# Fitting a minibinder around an arginine on an AMMECR1 domain

An arginine on a loop, flanked by a proline and a phenylalanine, is the landmark of this site on the target, an AMMECR1 domain-containing protein. Arginine is more than a positive charge: its stalk can lie against nonpolar side chains, and its flat tip can stack on aromatic rings or donate hydrogen bonds.

Target sequence: MVLMLSINAQQQLIQIAKDSIAYGLEHGQAVPINSKDYAPEFQQQRATFVTLEIKHQLRGCIGMLEAVRPLIIDIAENAFAAAFRDPRFPPVSSNEYTQLEIHLSILSPAEAMSFYSEEDLIRQLRPGIDGLIMQEGSQRGTFLPSVWESLAEPEEFLQHLKQKSGLASDYWSDSLKVSRYECEIISQA

The starting minibinder, 63 residues long: KIKLDEEQWEKILKLTRKLFKKIRNGEKIDENDPVYREFEELYDRMDPEDKREYLRRYIIEFF

The two are predicted to dock like this:
Amino acid sequence: MVLMLSINAQQQLIQIAKDSIAYGLEHGQAVPINSKDYAPEFQQQRATFVTLEIKHQLRGCIGMLEAVRPLIIDIAENAFAAAFRDPRFPPVSSNEYTQLEIHLSILSPAEAMSFYSEEDLIRQLRPGIDGLIMQEGSQRGTFLPSVWESLAEPEEFLQHLKQKSGLASDYWSDSLKVSRYECEIISQA
Amino acid sequence: KIKLDEEQWEKILKLTRKLFKKIRNGEKIDENDPVYREFEELYDRMDPEDKREYLRRYIIEFF
């Protein structure tokens, strides 16, 4: 299911990300958010990640695929972490703040898939649309929808997801669980 | 600026995994950390196209 946010809602989420980074520059933490002050759609638990770029180059990228806190709070926390807690980059400076290009990735809730066989699962996949979560016992892997750009064929997509999950590329079992989701990307610039 | 070969791609992704493991374990990483310095030295030499590919590979592996 695609999360359909209005343009106004998209602008509010981008503004919260910007505010959280500005707050972090002054206070060293994410902007405090009371989710009850925002529309109900911002209060739903959602998995997100925030990508920061400067001059179209990666400057920070933090988030997680687990929906454990309200959307508005997850964005504020991930924006702060992308700016100040990404171990690959120094903390964002005041001079860099005005140059940030912010991208928000918001995942729909995952939906368990039902299938009779691997062939049936393959037939149900929607290239370019589906993100997948695969799990077999303690082994788990996920591909975002953007992976279709590199692995356009459903059979190959599934084979590589098995490998990412720690399984053989030809693995199959009746206990294999697969869920799907969609990803909405909101960009400031 | 350089294009990475296959061995260098494996190296920079391995360094990435080490950096995030350190954070997950509660370790501090400062500018003198040897894993950070090795990552930074290689990453800063990459051309813009490889930096975009690095983002794609990071997202695929970590998300």

Nothing here comes from an assay; the structures and all effects on binding are a model's predictions.

That arginine is R88. Binder helices 1 and 2 gather around it and its neighbours P87 and F89. Helix 3 also reaches it while crossing target strand residues L58 and C61, and the binder's terminal F63 rests on a nonpolar patch nearby. Each mutant is made from, and compared with, the best design so far, called the incumbent.

## The binder's tail and the nonpolar patch

The first mutant is L19Q+I60V+F63R. In the starting design, L19 lies against target P87 and R88, while I60 touches target V147 and hydrogen-bonds through its backbone to K164. F63 covers the target's F49, C61, G63, L65 and L144. The mutant ranks far worse, and the model cannot place it reliably. Putting a charge on the nonpolar patch is a plausible cause, though the replacements cannot be judged separately.

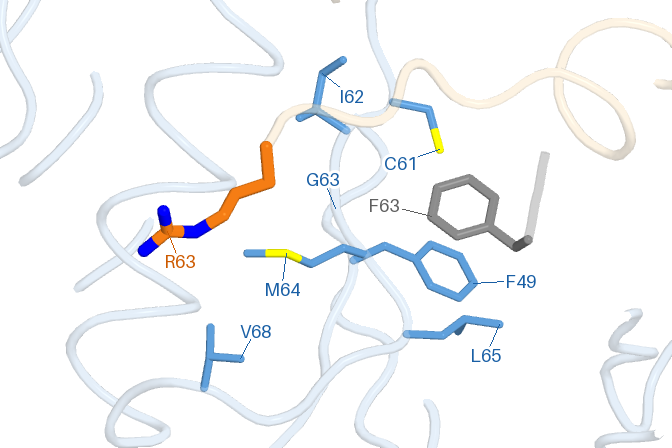
F63R overlaid on the earlier pose near target F49, C61 and L65, with the old side chain gray, the new one orange and target residues blue. Dashes in these pictures mark polar contacts in a single prediction; some don't hold up in repeat predictions, and the text doesn't count them.

F39L+F63Y changes the same terminal ring along with F39, which leans on target R88. This pair is expected to hurt greatly, and no dependable pose emerges. Tyrosine's hydroxyl may be costly to bury, or leucine may cover the arginine less well than a ring.

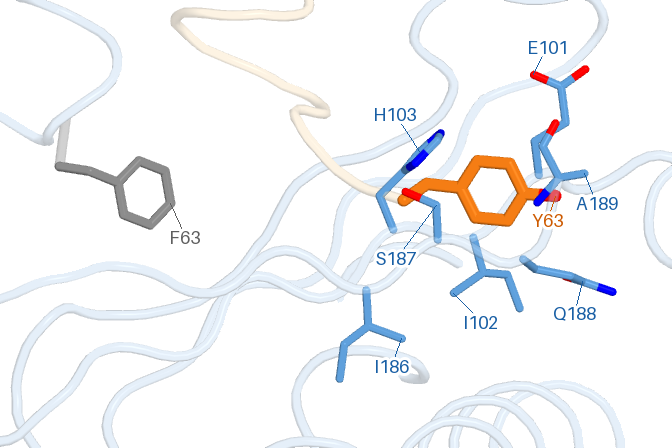
F63Y overlaid on the earlier pose, with target residues including E101, H103 and I186.

In Y54R+L55F+F63L, the tail changes together with helix 3. Y54 touches target L58 and R88 and hydrogen-bonds to the latter, while L55 meets target L58 and C61. The result ranks far worse, with its placement uncertain. An arginine at binder position 54 could repel target R88, and leucine at 63 lacks phenylalanine's broad face.

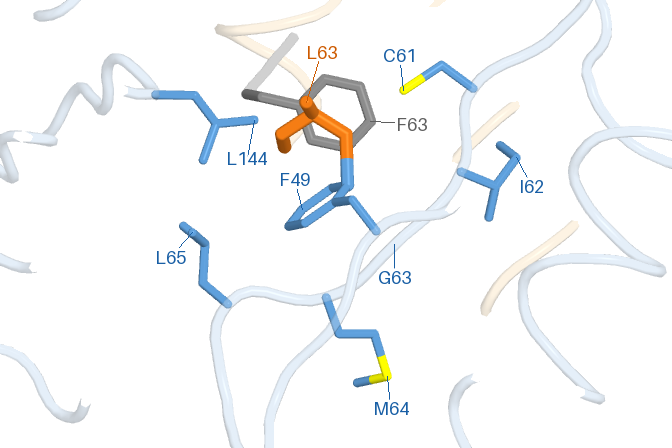
F63L beside target F49, C61, L65 and L144.

## Helix 3 and the surfaces around it

L55F+I59L alters L55, on target L58 and C61, and I59, which only grazes target F49, C61 and L144. The mutant ranks better and becomes the incumbent. F55 keeps the old contacts and adds target T51, while L59 settles against F49 and L144. A larger ring and a differently branched chain probably fill this surface more fully, though neither can take the credit alone.

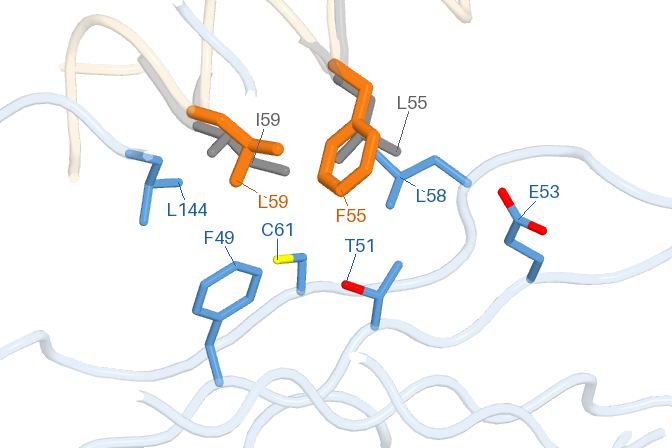
L55F+I59L among target F49, T51, L58, C61 and L144.

Next comes Y36F+I60E. In the new incumbent, Y36 rests on target R88, and I60 lies on target F143 and V147 while keeping its backbone bond to K164. The pair is expected to hurt and is not kept. F36 adds target F89, and E60 retains isoleucine's partners, so the contacts alone do not explain the decline. One possibility is the cost of stripping water from a carboxylate beside nonpolar residues.

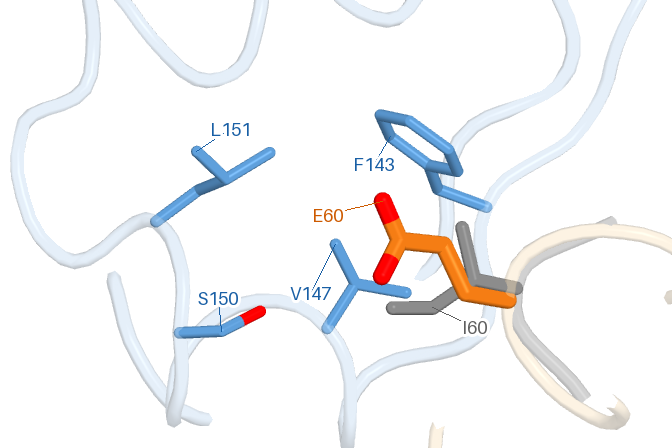
I60E near target F143, V147, S150 and L151.

L19R+Y58V replaces the leucine on target P87 and R88, together with a tyrosine that touches target C61 and R88 and hydrogen-bonds to the C61 backbone. It ranks far worse, leaving no trustworthy pose to inspect. Both a positive charge near the target's arginine and the loss of a ring against it could contribute.

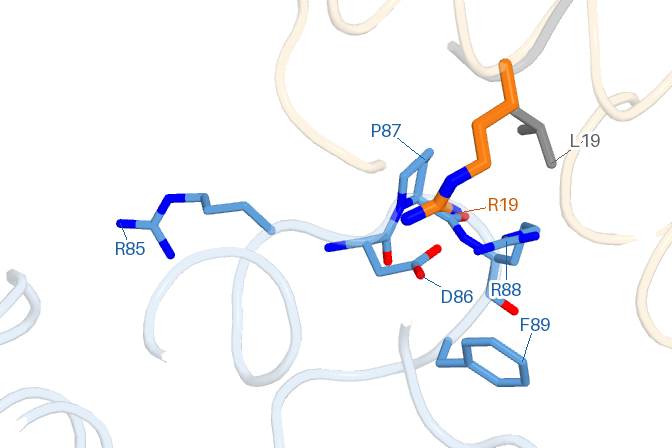
L19R overlaid on the earlier pose beside target D86, P87 and R88.

K51S+I60E+F63I changes K51, which just brushes target Q57, and I60, on target F143 and V147. It also replaces F63, which in this incumbent both covers the nonpolar patch and bonds through its backbone to target T142. The combination is expected to hurt badly, and its position on the target is unresolved. Glutamate may again be out of place, and isoleucine may be too compact for the patch.

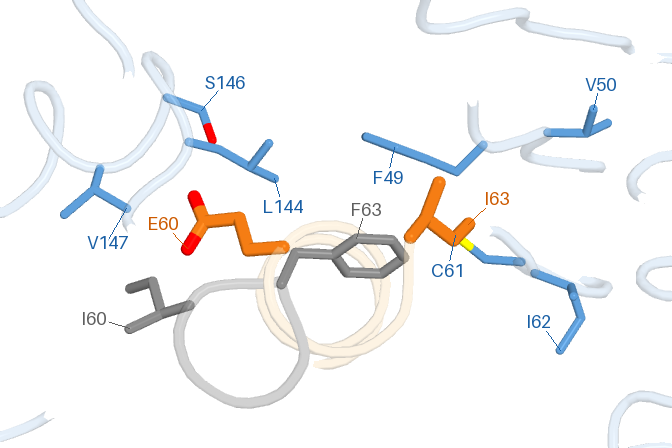
F63I+I60E overlaid on the earlier pose near target F49, C61, L144 and V147.

F39M+I60M+F63M puts methionine in place of the residues on target R88, on F143 and V147, and on the nonpolar patch, respectively. This mutant ranks far worse and cannot be positioned with confidence. Methionine is nonpolar but flexible, which suggests that shape and rigidity matter at one or more of these positions.

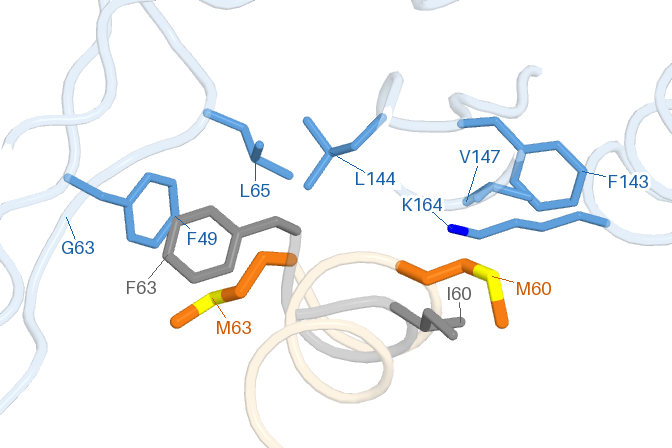
F63M+I60M with target F49, L65, F143, L144 and V147.

Y58W+E61L enlarges the ring on target C61 and R88 and replaces E61, which scarcely reaches target K164. Together they are expected to hurt greatly. W58 trades the tyrosine's contacts for a hydrogen bond from its backbone to target R88. Binder L61 meets target F49, L65 and T142, and binder R56 gains a salt bridge to target E149. However, Y54 leaves target L58, and F63 slips off target C61 and G63. The new contacts seem to come at the expense of more valuable ones.

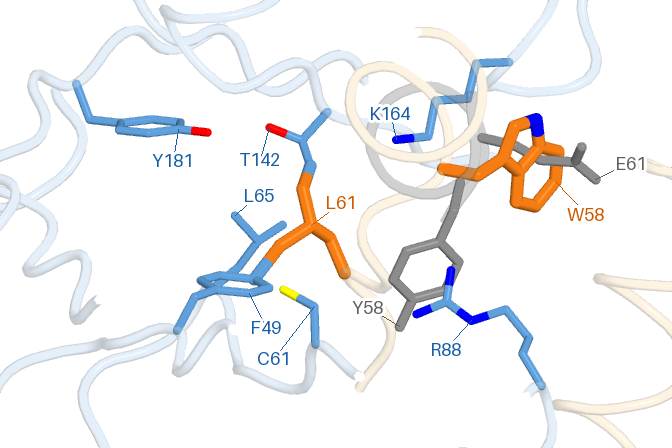
Y58W+E61L among target F49, C61, L65, R88 and T142.

With F55W+R56K, the changes fall on the ring covering target T51, L58 and C61, and on an arginine in faint contact with target E149. The mutant ranks far worse, and the model settles on no convincing arrangement. Since leucine and phenylalanine both fit at binder position 55, tryptophan may exceed the available room, although the lysine could also contribute.

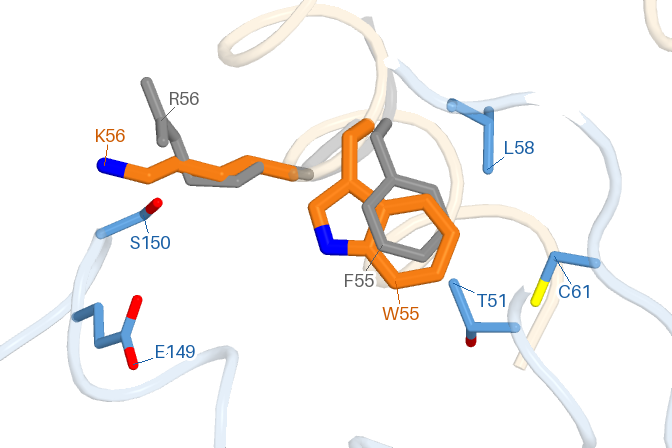
F55W+R56K near target T51, L58, C61 and E149.

## Around the arginine loop

Y36I+Y43V exchanges the helix 2 tyrosines that lie on target R88 and F89, respectively. The exchange is expected to hurt severely and yields no reliable complex. Smaller, beta-branched side chains may fall short of the loop, and valine is also a weak helix former.

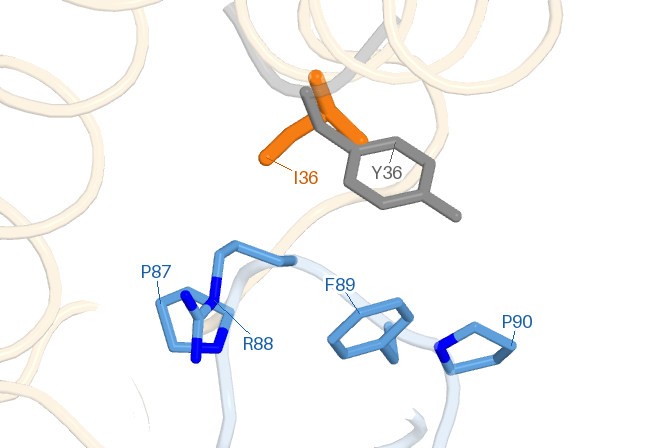
Y36I overlaid on the earlier pose beside target P87, R88, F89 and P90.

Y36E+Y58V+I60K spans the interface, taking in Y36 on target R88, Y58 on target C61 and R88, and I60 on target F143 and V147. It ranks far worse, with no clear placement. Glutamate could in principle pair with arginine, but any such benefit is apparently outweighed by losing the rings or placing lysine on a nonpolar surface.

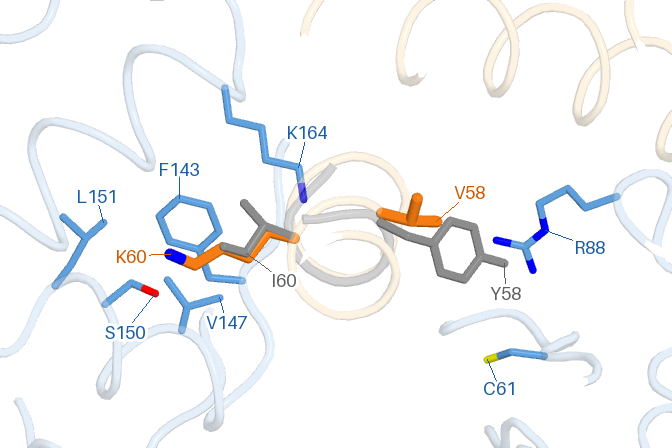
I60K+Y58V overlaid on the earlier pose with target C61, R88, F143 and V147.

I23M+E61N involves I23, which sits against target P87, and E61, at the fringe of target K164. The mutant ranks far worse. Both new residues keep the old contacts, yet binder Y58 loses its bond to the target C61 backbone, and L59 lifts off target F49 and L144. Helix 3 may have shifted, but the local contacts do not reveal why.

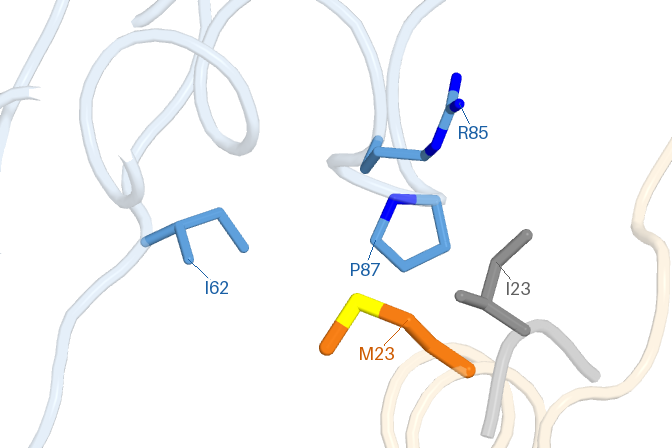
I23M near target I62, R85 and P87.

On helix 1, L19M+F20S replaces neighbours that both touch target P87 and R88, with F20 also reaching target I62. The pair is expected to hurt greatly, and the pose is too uncertain to interpret. Small, polar serine probably leaves a gap where the ring sits, though its effect is not isolated.

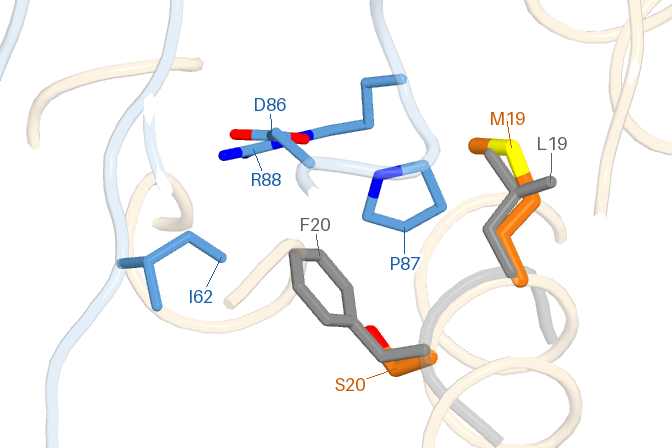
F20S+L19M overlaid on the earlier pose near target I62, P87 and R88.

Y36W+R52A enlarges a ring on target R88 and trims an arginine that only skims target Q57. It ranks far worse and has no credible predicted pose. Tryptophan may be too bulky beside the loop, or R52 may support the binder in a way that its target contacts do not show.

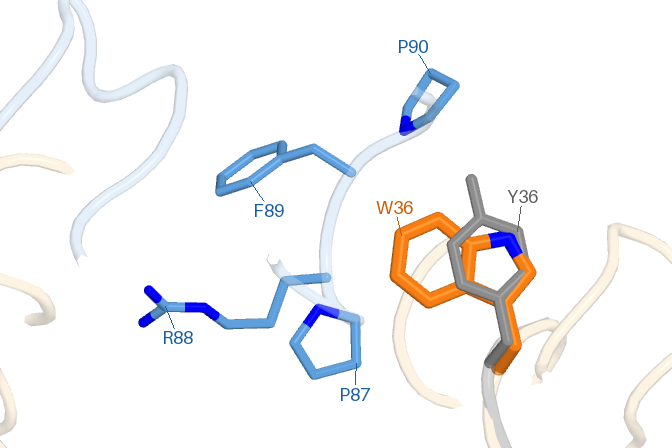
Y36W overlaid on the earlier pose beside target P87, R88, F89 and P90.

Y36F+E40Q+Y58F removes the hydroxyls from Y36, on target R88, and Y58, which touches target C61 and R88 and bonds to the C61 backbone. It also neutralizes E40, which has no consistent target partner. The combination is expected to help and becomes the incumbent. F36 now spans target R88, F89 and P90, Q40 hydrogen-bonds to the R88 backbone, and F58 keeps its packing without the hydrogen bond. Elsewhere, binder I29 meets target P87 and binder K51 meets target Q57, while Y54 stops packing against R88 but still bonds to it.

Glutamine's amide can donate a hydrogen bond where charged glutamate cannot, which may help seat the loop. Because Y36F also ranks worse when paired with I60E, the credit belongs to the combination.

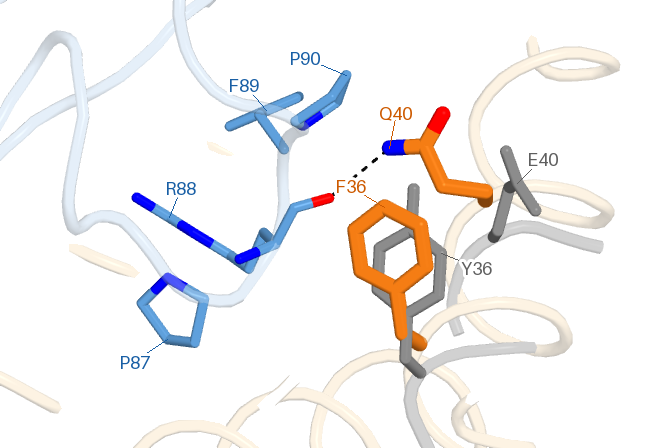
Y36F+E40Q beside target P87, R88, F89 and P90.

## The whole interface

The best design overall carries Y36F+E40Q+L55F+Y58F+I59L. It ranks far better than the start, and its interface is predicted with confidence.

Final sequence: KIKLDEEQWEKILKLTRKLFKKIRNGEKIDENDPVFREFQELYDRMDPEDKREYFRRFLIEFF

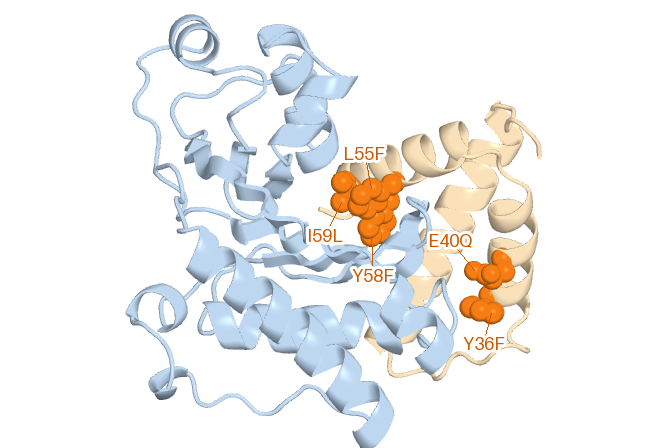
The final complex, with the target pale blue, the binder pale orange and side chains that differ from the start as orange spheres.

The predictions favor a binder that surrounds the target's R88 loop with nonpolar and aromatic side chains. Binder L19, F20, I23 and I29 cover target P87, while F36, F39 and F58 lie against R88 and Y43 meets F89. Neutral polar groups, binder Q40 and Y54, supply hydrogen bonds to the arginine.

Along helix 3, the predictions favor phenylalanine at 55 over target T51, L58 and C61, leucine at 59 against target L144, and isoleucine at 60 beside target V147. The terminal F63 covers the nonpolar patch, with its backbone bonded to target T142 and K164. Every mutant that replaces it ranks far worse, though always with other replacements present.

The changes to avoid, likewise inferred from combinations, are charges at binder positions 19, 60 and 63, tryptophan at 36, 55 or 58, and small or flexible side chains in place of the interface rings. In these models, the target prefers closely fitted rings about the size of phenylalanine, supported by a few well-placed hydrogen bonds.